The target is a 3CxxC-type domain-containing protein from Varroa, possibly just one domain of it. Its site is a mostly helical surface where nonpolar side chains lie beside a polar, acidic stretch. The binder is a 71-residue minibinder. Every structure and binding outcome here comes from computed models, and none is measured.

Target sequence: MARRKKNATAKQKENLNVLLKEEVVHQGCESEIQAIAAVANKKVRIVYTFGYGRYFCPNGHGWTSYRACITFDMKNLCVSKMWRQYCRSCPEVGVTPEFKATEQKAVVVDTIKRFFERINNGPQEKRTNSKSEVKPHLRHLCEVCRSGLLCL

Starting binder: SKKEYKRKVRKRIRKLKRALKYLERQEKKGEKHVELKLPSGYRIKFKNKRQMRAFIKVLKKEMRSLKKLLK

Here is the predicted structure of the unmutated complex.
Amino acid sequence: MARRKKNATAKQKENLNVLLKEEVVHQGCESEIQAIAAVANKKVRIVYTFGYGRYFCPNGHGWTSYRACITFDMKNLCVSKMWRQYCRSCPEVGVTPEFKATEQKAVVVDTIKRFFERINNGPQEKRTNSKSEVKPHLRHLCEVCRSGLLCL
Amino acid sequence: SKKEYKRKVRKRIRKLKRALKYLERQEKKGEKHVELKLPSGYRIKFKNKRQMRAFIKVLKKEMRSLKKLLK
Repeated sequence: MARRKKNATAKQKENLNVLLKEEVVHQGCESEIQAIAAVANKKVRIVYTFGYGRYFCPNGHGWTSYRACITFDMKNLCVSKMWRQYCRSCPEVGVTPEFKATEQKAVVVDTIKRFFERINNGPQEKRTNSKSEVKPHLRHLCEVCRSGLLCL
Repeated sequence: SKKEYKRKVRKRIRKLKRALKYLERQEKKGEKHVELKLPSGYRIKFKNKRQMRAFIKVLKKEMRSLKKLLK
């Protein structure tokens, strides 16, 4: 437990990769996704998924966000990037999100759904979270926003 | 068990054969916008013939690999 913070991102990526590979097998769509991803362009293969994440600044600050972003590479069935948010107290400190086990599973299930939605219908309209509390979002503290992508 | 595993593989091959037969028929008809319910239950809408052909090729590759598991 004392070392959770030190390797949290690497361990989370590994867990998410395993969960994604297991879930596509469980749903029976692994080969279908691979076939689609092999012929899809890069925009479709990379799926942006947002979940409820927790952030722990090395300097002792913490916060939560419903806009914690993970991108998945659906061709390789792995995490492509865990997007940072910057600490308000330490704006130069970029922090990757931590997800509880149940949220990791939810993110994986959602990313499979989003992959097929993008293939069939193109970019989905933004949706409001039905149970979410929308917290103020400082765009200069969000790596996704800095990259020119729209956060929800 | 190996017997149960091979049974699941044969079932998957049958589902792939049905999907391929349907897609190849639609290709021959010249259908531009083809939709298919995949064996997983997810749907896919092909945007053009080129995309559908590439998908058919990949499914055929999967079927060959599955058949090797049965020998």

Each step mutates the baseline, the best binder so far, beginning with this one.

Q: Is the L38F/K45M/E62H variant predicted to retain less affinity for the target than the baseline?

A: Yes, it retains less. In the baseline, the binder's strand residues L38 and K45 rest on target E32 and N120, while E62 in helix 2 hydrogen-bonds to target S31. The variant cannot be placed reliably. Its new rings may fit poorly, but no mutation can be singled out, and the baseline stays.

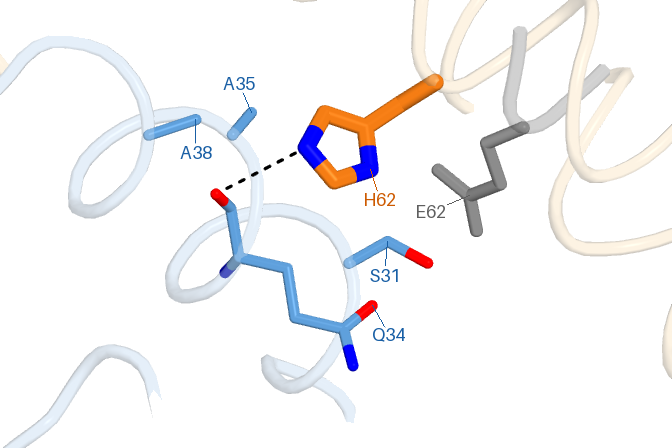
E62H beside target S31, Q34, A35 and A38, with the old side chain gray, the new one orange and target residues blue. Here and below, any dashes link polar atoms that lie close in one sampled model; the text goes by what most predictions agree on, which may be fewer bonds.

Q: Does Y42D/F55Y/E62A show enhanced affinity in the model?

A: No, diminished, so it is set aside. The binder's Y42, on strand 2, hydrogen-bonds to target Q27 and lies against C29, I112 and F116. Its F55, in helix 2, covers target A35 and I36. A charge and a hydroxyl may suit these nonpolar surroundings badly, and alanine cannot make the side-chain hydrogen bond to target S31. No dependable pose emerges to separate these effects.

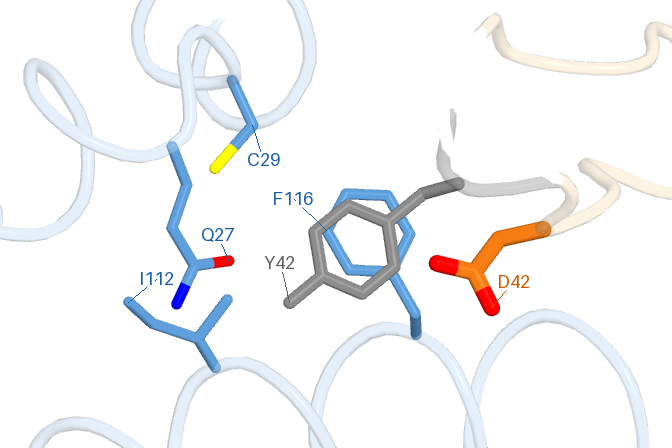
Y42D overlaid on the earlier pose, near target Q27, C29, I112 and F116.

Q: May I ask whether Y42L alone reduces the binder's predicted hold on the target?

A: Yes, the hold is greatly reduced, and the baseline keeps Y42. Leucine is nonpolar, but it lacks both the hydroxyl that can bond to target Q27 and the flat ring that lies against target F116. The model no longer settles on a pose, which suggests that this arrangement needs more than a greasy side chain here.

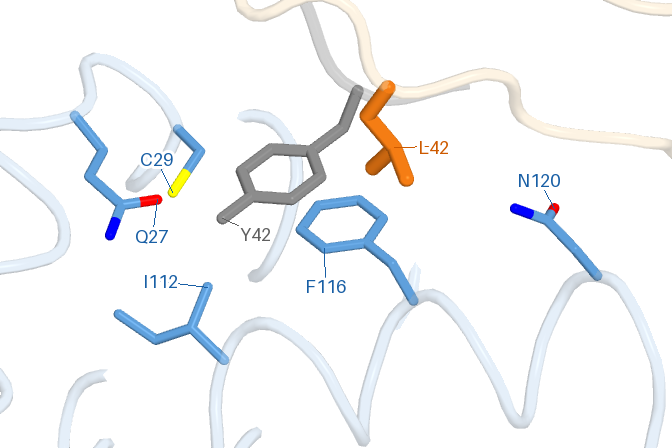
Y42L overlaid on the earlier pose, near target Q27, I112 and F116.

Q: What is the net effect on predicted binding when the baseline takes Y42M/A54Y/F55L?

A: A large net loss, so nothing is kept. The binder gives up its rings against target F116 and I36, while a bulky tyrosine replaces the small alanine touching target V39. The placement becomes uncertain. Losing Y42 could be enough, though the helix 2 mutations may contribute.

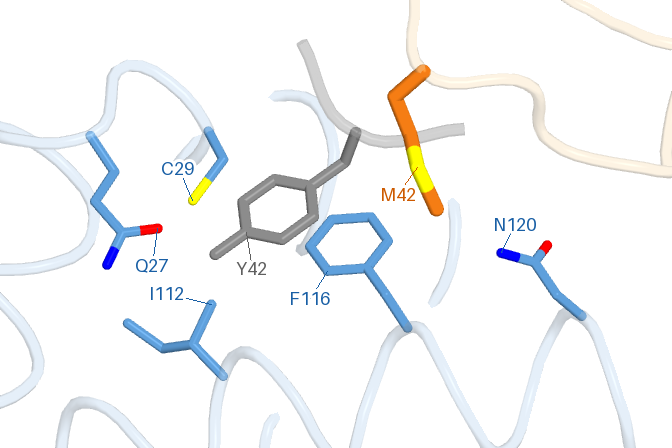
Y42M overlaid on the earlier pose, near target C29, I112 and F116.

Q: Is Y42V/F55I expected to retain less affinity than the baseline?

A: Yes, far less, and it is dropped. Shorter, branched side chains replace both aromatics and probably cover less of target I112, F116, A35 and I36. Again there is no trustworthy model of the complex.

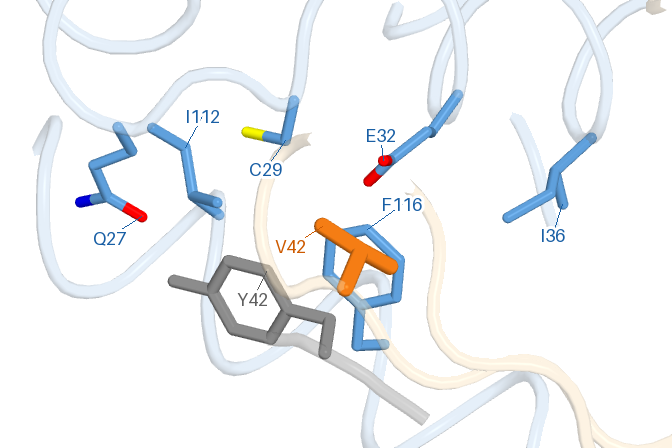
Y42V overlaid on the earlier pose, near target Q27, I112 and F116.

Q: Does L16V/A19Q/S40F/Y42Q show enhanced predicted affinity over the baseline?

A: Yes, enhanced, and all four mutations enter the new baseline. The pose shifts. In the binder's loop, S40 had hydrogen-bonded to target E32, whereas F40 lies on target I112, K113 and F116. The binder's Q42 now touches target F116 and E117. In helix 1, where neither position had a steady contact, Q19 hydrogen-bonds to target E32 and V16 grazes S31. The binder's R12 also trades its salt bridge from target E32 to E30.

Plausibly F40 takes over the aromatic role of Y42 while Q19 supplies a polar partner for target E32. That would explain why tyrosine can now be spared, although no mutation is tested alone.

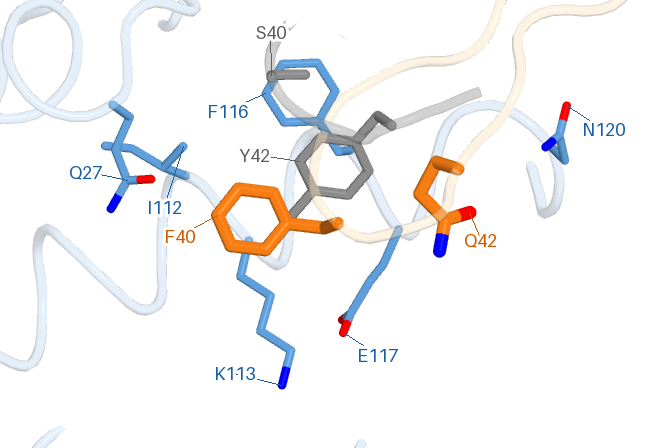
S40F and Y42Q near target I112, K113, F116 and E117, with the old binder overlaid on the new pose.

Q: Might L38M/F40Q reduce the modelled hold on the target?

A: Yes, sharply, and the baseline stands. The binder's L38 now sits against target E32, I36 and F116, with F40 covering I112, K113 and F116. Flexible methionine and polar glutamine leave no reliable pose. With Y42 already gone, removing this ring may leave the nonpolar patch poorly covered.

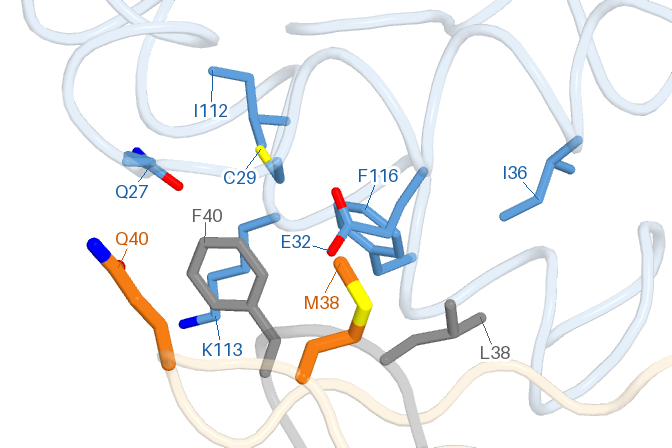
L38M and F40Q near target E32, I36, I112 and F116.

Q: What net effect on computed binding comes from F40Y/R43K/A54P/E62Q?

A: A net loss, so these mutations are not adopted. The pose shifts, and the binder's Y40 leaves the target's I112 and F116 to hydrogen-bond with H26 and touch Q27. Its K43 keeps the backbone bond to target N120, P54 rests on target V39, and Q62 bonds to the backbone of target S31. The binder's L38 also loses target I36. The new bonds may not repay the rearranged packing, and proline could strain helix 2.

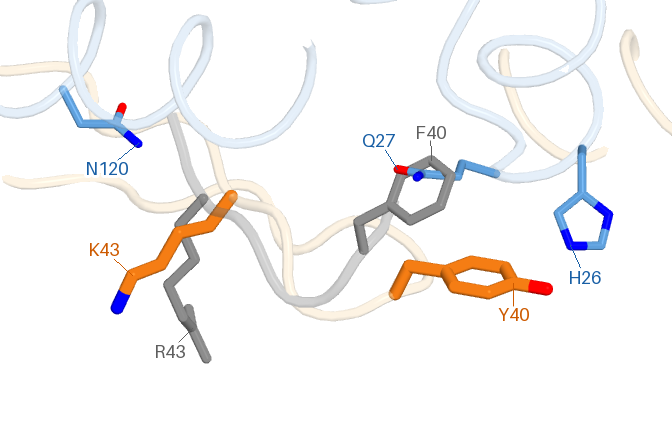
F40Y and R43K near target H26, Q27 and N120, with the old binder overlaid on the new pose.

Q: Does P39I/R43Y/Q51E retain less predicted affinity than the baseline?

A: No, it holds more and becomes the baseline. The binder's loop residue P39 touched only target F116. I39 adds target G28 and E32 and makes a backbone hydrogen bond to E32, perhaps using the amide hydrogen that proline lacks. The binder's L38 gains target I119, and its F40 leaves target I112 for Q27 and C29 while staying on F116.

Y43 and E51 simply preserve the old contacts with target N120 and V39. The loop is therefore the likeliest source of the gain, though this is not isolated.

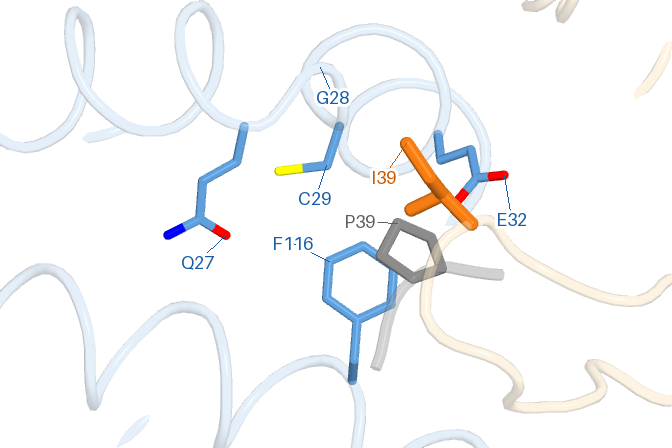
P39I near target G28, E32 and F116.

Q: Is affinity expected to be enhanced by R12H/L38Y/Q42S/Y43V?

A: No, it is greatly diminished, and the baseline is unchanged. The binder's R12 only brushes the target, and its Y43 bonds through the backbone. More may be at stake where tyrosine must fit the leucine's place among target I36, F116 and I119, and where short serine replaces a glutamine reaching target F116 and N120. The variant has no convincing pose to check this against.

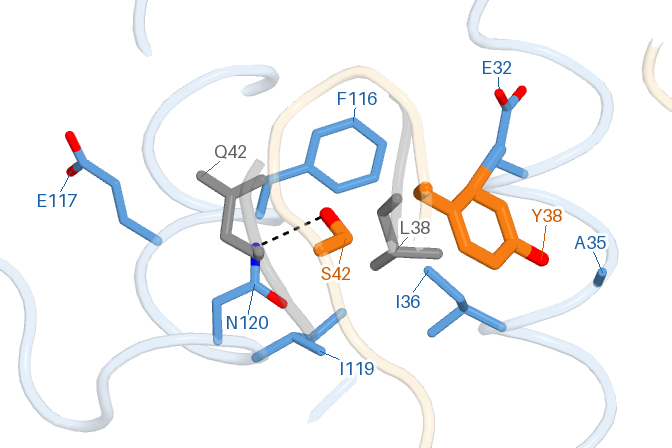
L38Y and Q42S near target I36, F116, I119 and N120.

Q: If you don't mind my asking, does L59I reduce the predicted hold?

A: Yes, the hold is much reduced, so leucine stays. The binder's L59, in helix 2, rests on target A35, and with isoleucine the pose becomes unreliable. That modest contact does not explain so large a loss. Branching next to the backbone may disturb the helix or its packing.

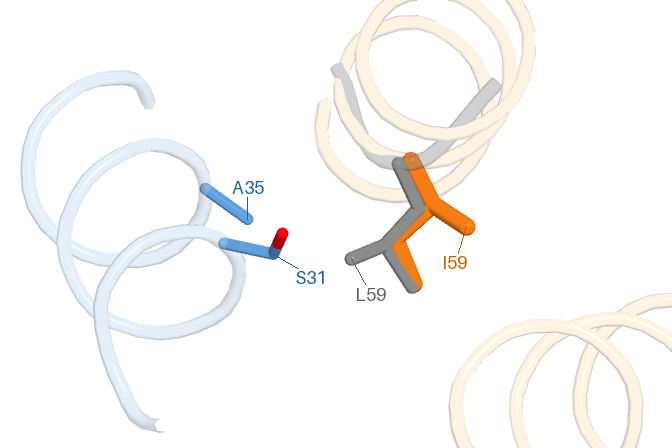
L59I overlaid on the earlier pose, beside target S31 and A35.

Q: What is the net effect on modelled binding of E62Q by itself?

A: A net gain, and Q62 joins the baseline. Both side chains lie against target S31 and Q34, so the contacts do not explain it. Glutamine keeps the shape while removing a negative charge near the target's acidic E30 and E32, which may ease repulsion. The earlier variant containing this mutation also carried three others, which could have masked a benefit.

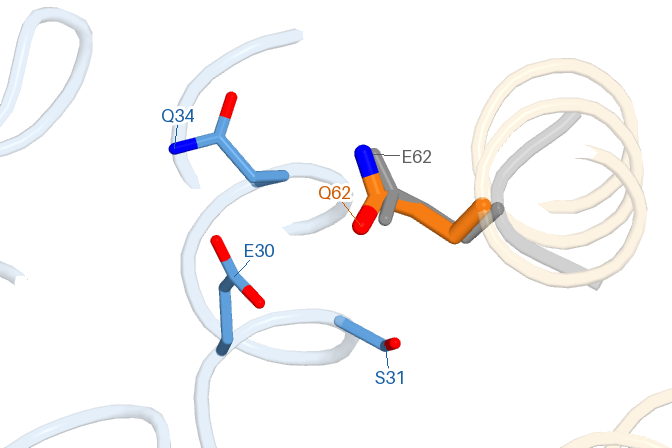
E62Q beside target E30, S31 and Q34.

Q: Is I39V/Q42F/L66F predicted to retain less affinity than the baseline?

A: Yes, far less, and it is discarded. Valine trims the loop side chain lying on target G28, E32 and F116. One phenylalanine replaces the glutamine against target F116 and N120, and another replaces a helix 2 leucine that just reaches target S31. No clear placement results. A ring at binder position 42 may be hard to accommodate with F40 present, but the cause is unresolved.

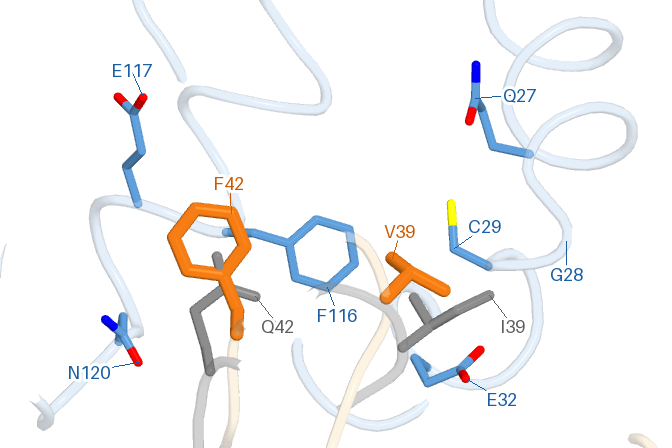
I39V and Q42F near target G28, E32, F116 and N120.

Q: Does L38K/F40Y/E51L show enhanced computed affinity?

A: No, it is sharply diminished, and the baseline holds. Lysine puts a charge where the binder touches target I36, F116 and I119, probably a costly match despite nearby E32. Tyrosine adds a hydroxyl to the ring on target Q27, C29 and F116, and leucine alters the contact with target V39. With the pose uncertain, their shares are unknown.

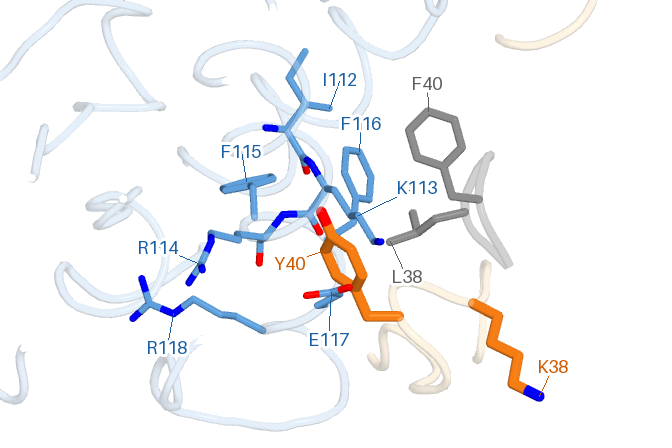
F40Y and L38K overlaid on the earlier pose, with the target stretch from I112 to R118.

Q: Would V9I/R12E reduce the binder's expected hold on the target?

A: No, the hold becomes firmer, and both mutations pass into the baseline. The binder's R12 had a salt bridge with target E30. E12 instead rests on target G28 and hydrogen-bonds to S31 and to the backbone of E30 and S31. Further along helix 1, I9 grazes target V25 where valine had no steady contact, and the binder's Y5 and K8 gain target V25 and H26.

A carboxylate can accept hydrogen bonds from backbone amides. Together with the broader helix contact, this may outweigh the like charge of nearby target E30, though the two mutations are not separated.

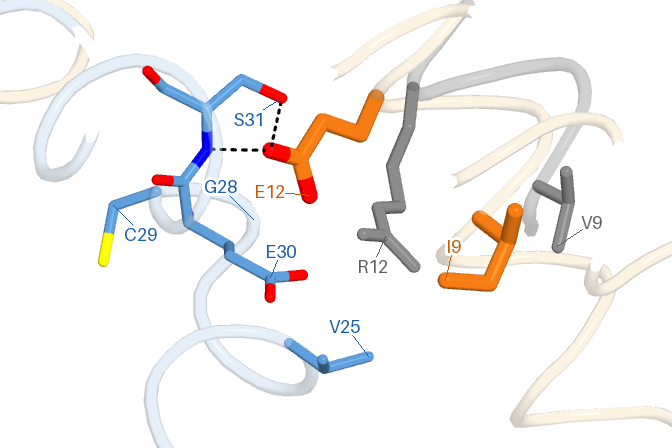
R12E and V9I near target V25, G28, E30 and S31.

Q: What net effect on predicted binding follows from Q19E/A54F/L66F?

A: A large net loss, so the baseline remains. The binder's Q19 hydrogen-bonds to target E32, and glutamate would set one acid against another. The phenylalanines add bulk where the binder only skims target V39, E30 and S31. Repulsion or crowding could each account for the lack of a credible pose.

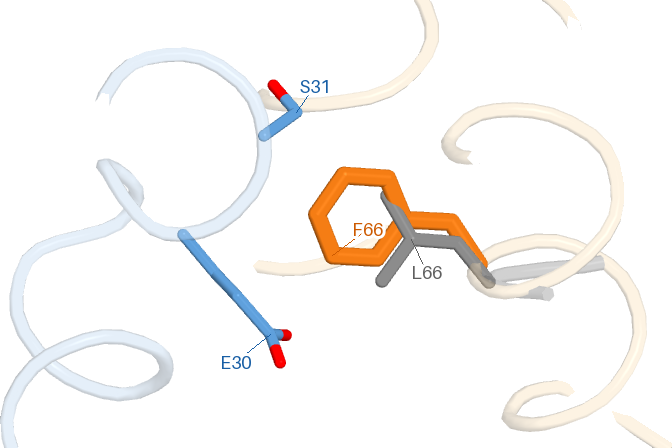
L66F beside target E30 and S31.

Q: Does E12A/L38Q/Q42R/E51N retain less affinity in the model?

A: Yes, much less, and it is not kept. Alanine removes the side chain that bonds to target E30 and S31. Glutamine brings polarity against target I36, F116 and I119, arginine brings charge beside F116 and I119, and asparagine shortens the side chain on target V39. The model cannot place this variant with confidence, and several mutations could be responsible.

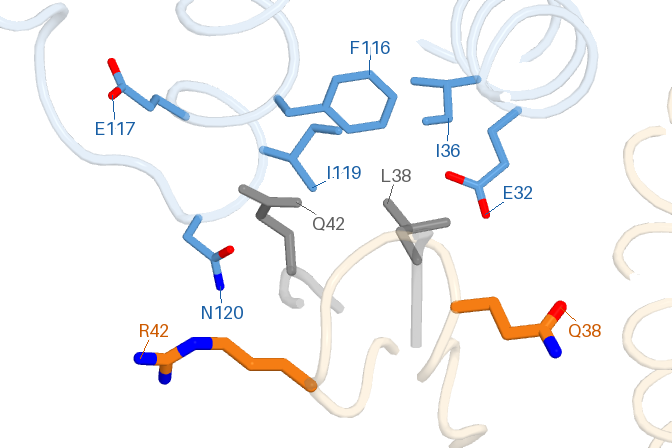
L38Q and Q42R overlaid on the earlier pose, near target I36, F116, I119 and N120.

The best design overall is the baseline reached with V9I/R12E. It carries V9I/R12E/L16V/A19Q/P39I/S40F/Y42Q/R43Y/Q51E/E62Q, has a confidently modelled interface, and is predicted to bind far better than the start.

Final binder: SKKEYKRKIRKEIRKVKRQLKYLERQEKKGEKHVELKLIFGQYIKFKNKREMRAFIKVLKKQMRSLKKLLK

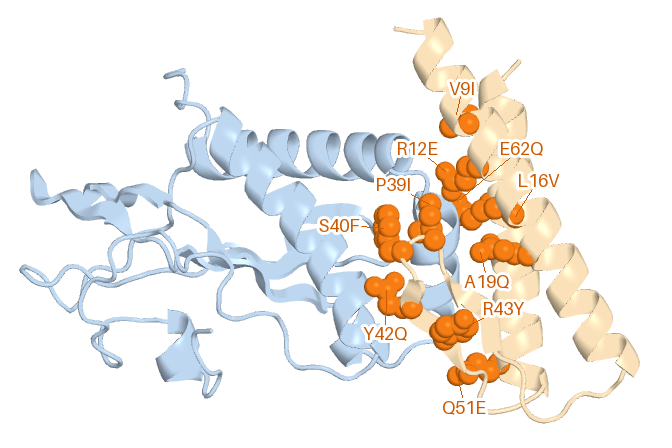
The whole final complex, with the target pale blue, the binder pale orange and side chains that differ from the start as orange spheres.

The predictions favor nonpolar coverage of the target's F116 and its neighbors, supplied by the binder's L38, I39 and F40, with Q42 alongside. Along helix 2, they favor F55, V58 and L59 around target A35, and neutral Q62 against target S31 and Q34. On helix 1, they favor an acceptor such as E12 for the backbone of target E30 and S31, with K15 and Q19 as donors to target E32.

They argue against removing the aromatic beside target F116 without supplying another, and against isoleucine at binder position 59. Less certainly, since these mutations come in groups, they disfavor replacing the binder's L38, adding a hydroxyl to F40, placing an acid at position 19, or putting rings at positions 54 and 66.